Target, a surface-adhesin E family protein from Burkholderia ubonensis: MRTTIFLVGAGLALLATAASASNWTPIGRTQSGLLEYETATTKYRGSNVVVWYRVTYDQPQSAPIGKYDREVVRVDIDCANDTAVFLAETFLLRGEAIFSPGVQTPAGQIGPDSLIHYVEQAACKSQ

Starting antibody Fv: VH: EVKLLESGPGLVQPSQTLSLTCTVSGFPFDLYEVSWVRQPPGKGLEWIAAIDYHGLIYYNSALKSRLSINRDTSKSQVFLKMNSLQTEDTAIYFCTRLETYSNIDYWGPGTMVTVSS VL: DIQMTQSPPSLSASLGDKVTITCQASQDVSTRVAWYQQKPGKAPRQLIRYASTLLLGTPSRFSGSGSGRDFSFSISNVASEDIASYYCLQYLNLPTFGAGTKLEIK

Predicted complex (target, then binder):
């Protein structure tokens, strides 16, 4: 007879983490769409924040990668130095991923009045 | 129609600050990266700075301390400043557009900047 | 920074020849290499992206190959309109150009 002592509590905590609902919070509007960031899975590490943000476009955009109406970005923001690294990027059309480049960007400086500047303000303020 | 048009002072004295403007049209400014590339007379191309469509700023490492790039999306303009000009900064300066994944697909005609006393 | 070492600095060719230009990256850049043509007195134009993908309007006599660190650009059946300087660009990281290759026709 096997007494199976499950790490069910640990497994359920892991499953609950994997099943956590996203929470998209509006930041504002661009000329072409709505900017939002995801608050439920945002991670803080020292002066850095790792956050998802998205742009939902009012009209589908066209590029060599295809048509898309949404862009979802995972970014690592250094709140102390005002720099960012894009960790992942996915382009979607009607909820289906059409392209993910799969490369991390170099660190860039966050410019004023930029889309990423507003993501920085929102995400770093919560720290 | 995609257009990029550089404007600048033409002749500048050493130690002064260069100010260049790129005026763009024919594409959504918030979807494309704009960069600056220069070419000294008879020499090769040198990428110098960019501002991407998310508003991240990148500089050529050797020039970074002298460079500033900004944009005004309401005027469809990108601005480049370069401090402490020397004669070696004499070049044609090109404004360029990068498509979503970083290859330069459109070039302006360029503007000549001569740094001379 | 990633350096692009382009060879040769100049080429002299006859009409109809095949010529090859190489670029070597100082580190792995995957296929993130583009090739540009600059005719005298003109702005450069892109011929090839992703190491081997021709842009619309690039004649089929142009080709590119490579991945990682070693890249080649070739012109088969060289024509008089191919008199230009040619540049590689890596765009995996902060963009850097090769030094260029001047092509002349005998």

The site lay across several target strands and neighbouring loops. It combined hydrophobic residues such as Phe86, Phe91 and Ile116, the acidic Glu71 and Glu89, and accessible backbone around Gln109. The starting antibody approached it mainly through its three VH loops.

All structures and binding effects described here were inferred by computation, not observed in experiments. Each chain is numbered sequentially, with no antibody numbering scheme. Binder residues carry VH or VL, and residues without a prefix belong to the target. Each variant was made from, and compared with, the reference, meaning the best design up to that point.

## Variant 1: VH L56I and Y59D

In CDR-H2, VH Leu56 rested among Ala84, Phe86, Gly108, Ile110 and Ile116, while VH Tyr59 lay against Gln109. Changing both was expected to reduce affinity greatly.

No reliable binding pose emerged. Isoleucine branches nearer the backbone than leucine and may have fitted the hydrophobic patch poorly, while aspartate replaced a broad ring with a charge. Either change could have been responsible.

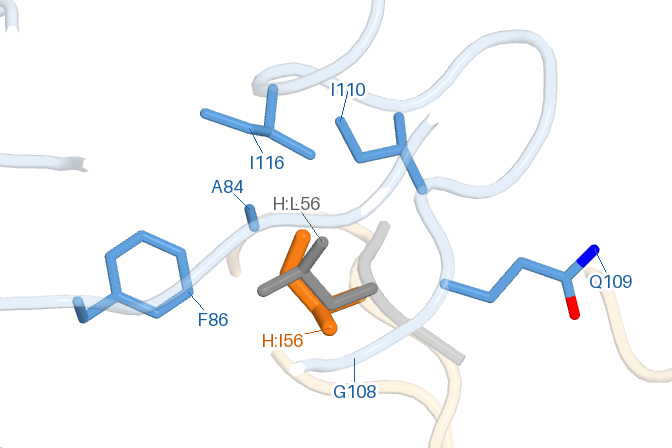
VH L56I near target Ala84, Phe86, Ile110 and Ile116, with the old side chain gray, the new one orange and target residues blue. Each close-up shows one of several predicted models, with close polar atoms joined by dashes; the description keeps to bonds found in a majority of the models.

## Variant 2: VH H54D

VH His54 hydrogen-bonded to Tyr53 and Glu71, touched Tyr53 and Phe86, and made backbone bonds with Leu115 and Ile116. With aspartate there, affinity was expected to fall sharply.

The complex could not be modelled with confidence. A carboxylate would probably repel Glu71, and it offered no ring for the aromatic neighbours.

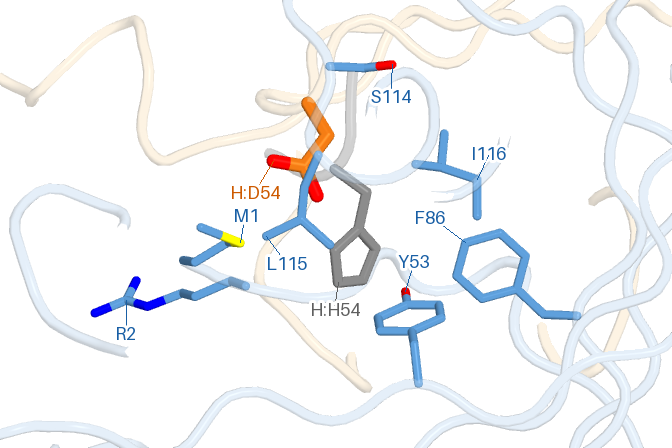
VH H54D with target Tyr53, Phe86, Leu115 and Ile116.

## Variant 3: VH Y58D and Y59S

VH Tyr58 covered Pro106 and Gly108, and VH Tyr59 met Gln109. A large reduction in affinity was expected from replacing the pair.

Again the binder found no convincing placement. Small polar side chains presumably could not cover this stretch as the rings had, though their separate effects were unresolved.

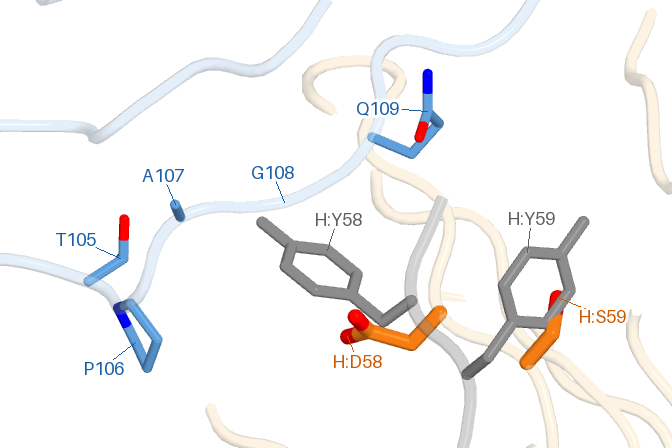
VH Y58D and Y59S beside target Pro106, Gly108 and Gln109.

## Variant 4: VH T100D and VL R32G

VH Thr100, in CDR-H3, leaned against Phe91, whereas VL Arg32 only grazed Pro101. These changes were expected to reduce affinity severely.

The pose became too uncertain to assign contacts. Aspartate may have been poorly suited to an aromatic neighbour, and both changes made the binder more negative near an acidic site.

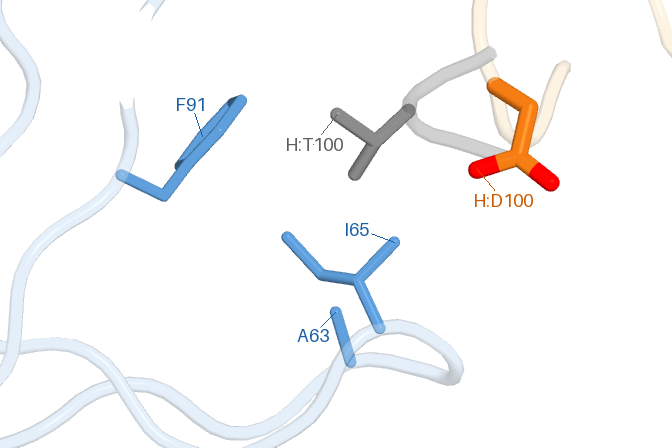
VH T100D near target Ala63, Ile65 and Phe91, with the variant overlaid on the earlier design's pose.

## Variant 5: VH L31Q and I57L

VH Leu31, in CDR-H1, touched Tyr57 and Gln61. VH Ile57 bonded backbone to backbone with Gln109 and lay against Gln109 and Gly111. The variant was expected to enhance affinity and became the reference.

VH Gln31 formed hydrogen bonds to Gln61 and Tyr68, while VH Leu57 kept its predecessor's contacts. Some interactions disappeared, including the bond from VH Asp30 to Ser32. The new polar bonds or a subtly better leucine fit could have compensated, but neither change was isolated.

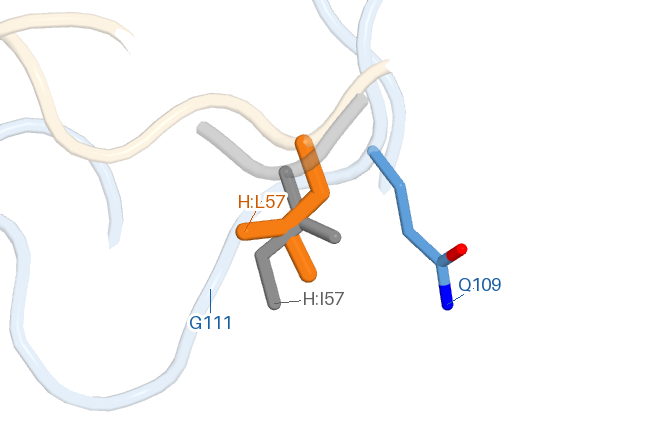
VH I57L alongside target Gln109 and Gly111.

## Variant 6: VH Y53I and VL Y91F

In the reference, VH Tyr53 hydrogen-bonded to Glu89, and VL Tyr91 had no persistent target contact. Affinity was expected to rise with these changes, and both were carried forward.

Neither new residue engaged the target steadily, although VH Gln31 gained a bond to the Ser62 backbone and a contact with Ala63. The local contacts did not explain the improvement, which may have been indirect.

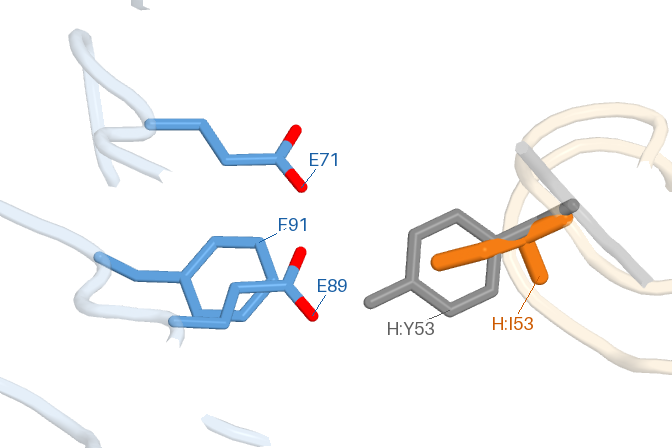
VH Y53I near target Glu71, Glu89 and Phe91.

## Variant 7: VH F29Y and H54F

VH Phe29 made no lasting target contact, while VH His54 now touched Phe86 and hydrogen-bonded to Glu89. This combination was expected to reduce affinity substantially.

VH Tyr29 also stayed clear of the target. VH Phe54 met Phe86 and Glu89, and VH Tyr101 gained contact with Phe99. Phenylalanine's side chain could not replace the bond to the glutamate, which was a plausible cost.

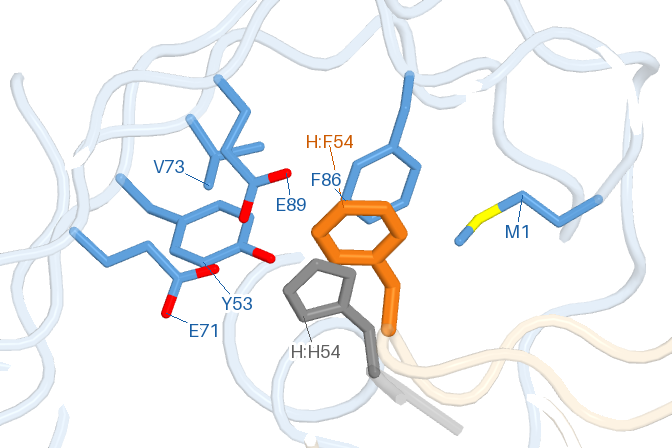
VH H54F among target Tyr53, Glu71, Phe86 and Glu89.

## Variant 8: VH H54F and L98E

Here the change at VH His54, the partner of Phe86 and Glu89, accompanied one at VH Leu98, which had no regular target contact. The expected result was much weaker affinity.

No dependable pose was obtained. Besides the loss of histidine's polar groups, a new charge at the base of CDR-H3 may have unsettled that loop.

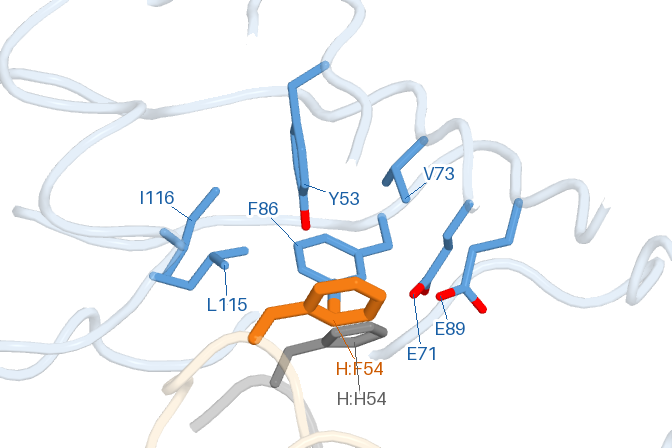
VH H54F with target Glu71, Phe86, Glu89 and Leu115.

## Variant 9: VH I53H and H54F

VH Ile53 lacked a stable target partner, and neighbouring VH His54 engaged Phe86 and Glu89. Replacing them was expected to reduce affinity by a wide margin.

The binder shifted. VH His53 bonded to Glu71, while VH Phe54 touched Tyr53, Glu71, Val73, Phe86 and Leu115 and made backbone bonds with Leu115 and Ile116. CDR-H1 lost contacts with Ser62, Ala63 and Pro64. Extensive packing apparently did not make up for a nonpolar ring beside an acidic group.

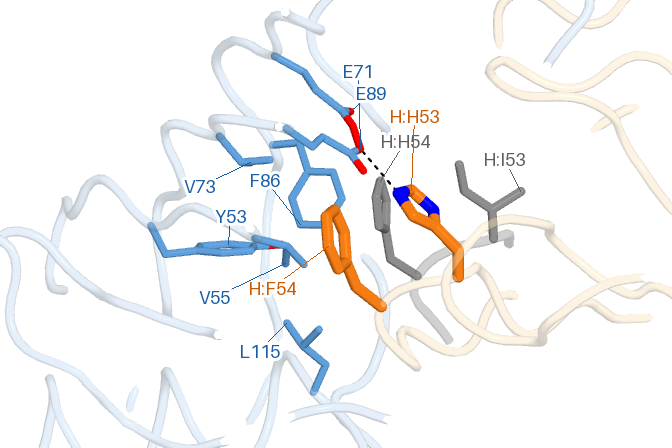
VH I53H and H54F amid target Tyr53, Glu71, Val73, Phe86 and Glu89.

## Variant 10: VH H54F and VL R32K

VL Arg32 brushed Pro101 and Val103, while VH His54 had its contacts with Phe86 and Glu89. For this pair of changes, a steep drop in affinity was expected.

VL Lys32 held no steady contact. VH Phe54 lay among Tyr53, Val73, Phe86 and Glu89 without the hydrogen bond. Its recurrence in weaker variants made it the likelier cause.

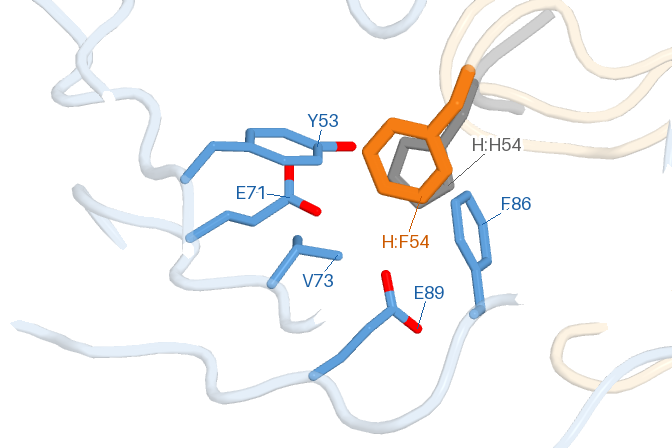
VH H54F facing target Tyr53, Val73, Phe86 and Glu89.

## Variant 11: VH Q31L and D52N

VH Gln31 bonded to the Ser62 backbone and touched Ala63, whereas VH Asp52 had no consistent partner. Together the changes were expected to enhance affinity, giving a new reference.

The pose moved, and the restored VH Leu31 met Ser32, Tyr57 and Gln61. VH Pro28 and the VH Phe29 backbone reached Gln31, and VH Asp30 bonded to Thr30, while contacts with Pro64 and Ala107 were lost. VH Asn52 made no steady contact, but removing a negative charge near the acidic site may have helped. Since both directions of the swap at VH position 31 had accompanied gains, neither residue was clearly superior.

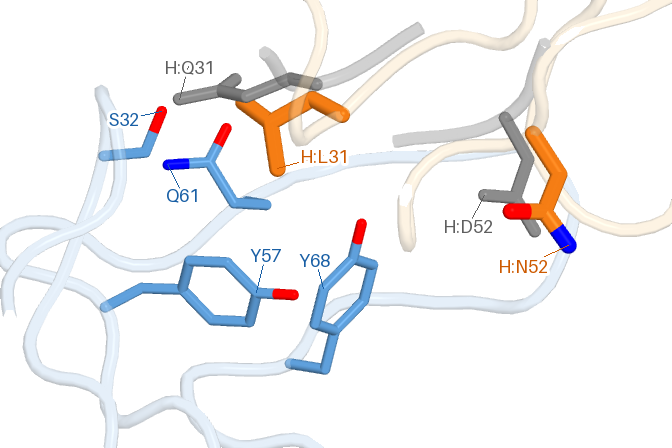
VH Q31L and D52N with target Ser32, Tyr57, Gln61 and Tyr68, the old binder overlaid on the new pose.

## Variant 12: VH P28S and D30T

VH Pro28 rested against Gln31, and VH Asp30 gripped the Thr30 to Ser32 loop through side-chain and backbone hydrogen bonds. The variant was expected to reduce affinity.

In a shifted pose, VH Ser28 had no steady partner and VH Thr30 only skimmed Tyr68. VH Phe29 lost its bond to Gln31, and VH Leu31 left Tyr57 and Gln61. Proline's rigidity, aspartate's hydrogen bonding or both had probably steadied CDR-H1.

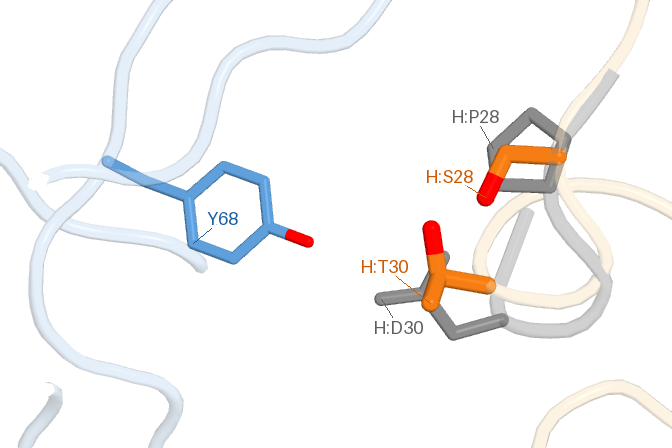
VH P28S and D30T with target Tyr68, the old binder superimposed on the new pose.

## Variant 13: VH H54F

In this reference, VH His54 hydrogen-bonded to Tyr53, Glu71 and Glu89, touched Phe86 and Leu115, and shared a backbone bond with Ile116. Phenylalanine alone was expected to reduce affinity greatly.

The new ring contacted Val73, Phe86 and Glu89, but the hydrogen bonds vanished, along with CDR-H1 contacts to Thr30 and Gln31. This isolated change suggested that the pocket needed histidine's polar nitrogens as well as a ring.

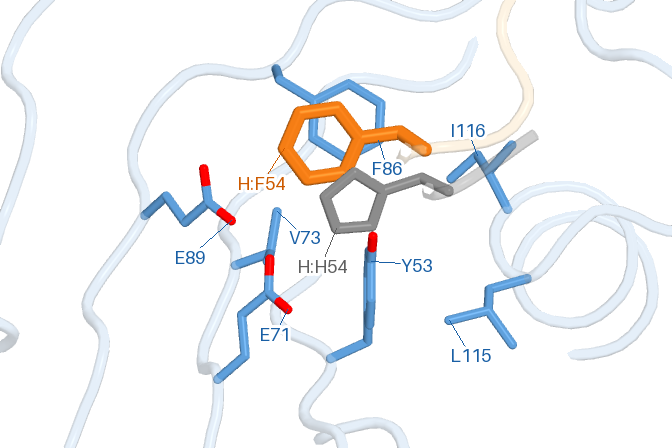
VH H54F surrounded by target Tyr53, Glu71, Val73, Phe86 and Glu89.

## Variant 14: VH I53H

VH Ile53 made only glancing contact with Glu71 and Leu115. Histidine was expected to enhance affinity, and this variant became the reference.

VH His53 hydrogen-bonded to Glu71 and Glu89. Contacts with Ala107, Pro64 and Val103 appeared elsewhere, although VH Asp30 loosened its hold. A compact hydrogen-bond donor likely suited the glutamates. In variant 9, VH Phe54 may have masked this benefit.

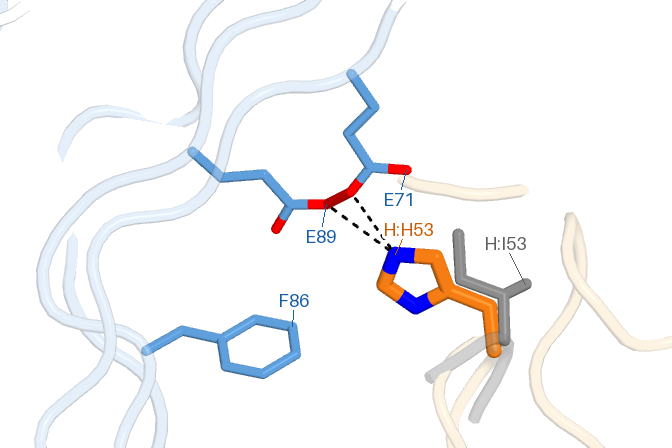
VH I53H beside target Glu71, Phe86 and Glu89.

## Variant 15: VH T100S

VH Thr100 lay against Phe91, and serine differed from it only by a missing methyl group. Affinity was expected to decline sharply.

VH Ser100 kept no steady target contact, and CDR-H1 lost bonds to the Thr30 to Ser32 loop. The methyl probably supplied packing against Phe91 or helped shape CDR-H3, though the distant losses had no direct explanation.

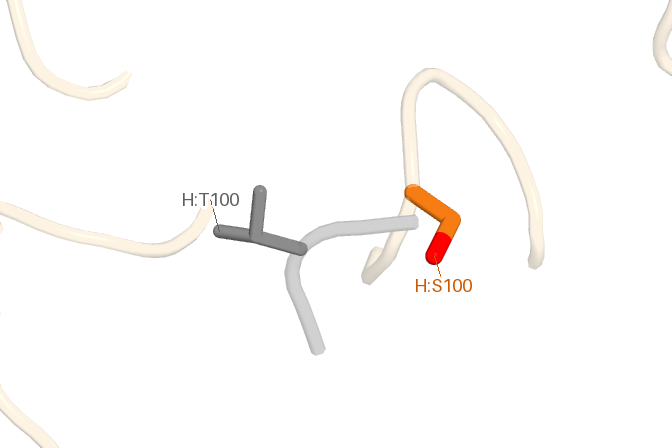
VH T100S with the old binder overlaid on the new pose, and no target residue near enough to be drawn.

## The final design and its target

Variant 14 was the best overall. It differed from the start by VH D52N, Y53H and I57L and VL Y91F, had a confidently modelled interface, and was expected to bind far more strongly.

Final sequences: VH: EVKLLESGPGLVQPSQTLSLTCTVSGFPFDLYEVSWVRQPPGKGLEWIAAINHHGLLYYNSALKSRLSINRDTSKSQVFLKMNSLQTEDTAIYFCTRLETYSNIDYWGPGTMVTVSS VL: DIQMTQSPPSLSASLGDKVTITCQASQDVSTRVAWYQQKPGKAPRQLIRYASTLLLGTPSRFSGSGSGRDFSFSISNVASEDIASYYCLQFLNLPTFGAGTKLEIK

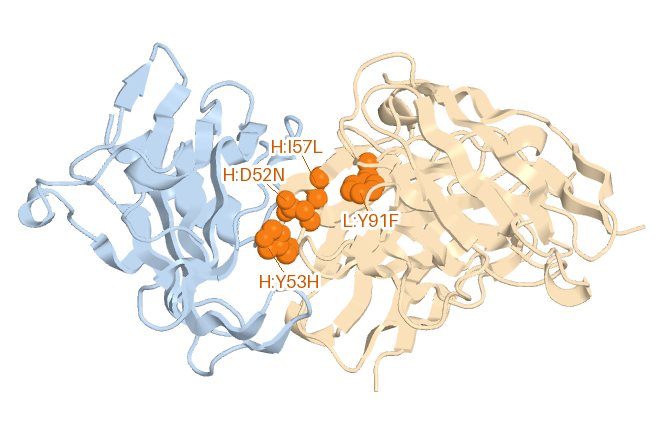
The whole final complex, with the target pale blue, the binder pale orange and side chains differing from the start as orange spheres.

The predictions favored a CDR-H2 with histidines at VH 53 and 54, bonding to Glu71, Glu89 and Tyr53. Beside them, VH Leu56 filled the hydrophobic patch, the backbone of VH Gly55 and Leu57 paired with Gly111 and Gln109, and VH Tyr58 covered Pro106 to Gly108. In CDR-H3, they favored threonine at VH 100 against Phe91, with VH Tyr101 reaching Glu89, Phe91, Phe99 and Pro101. In CDR-H1, keeping VH Pro28 and Asp30 together was preferred, while VH 31 accepted leucine or glutamine.

The clearest choices to avoid were phenylalanine or aspartate at VH 54 and serine at VH 100. Every variant that introduced an acidic residue was also predicted to bind much more weakly, although most of those carried a second change.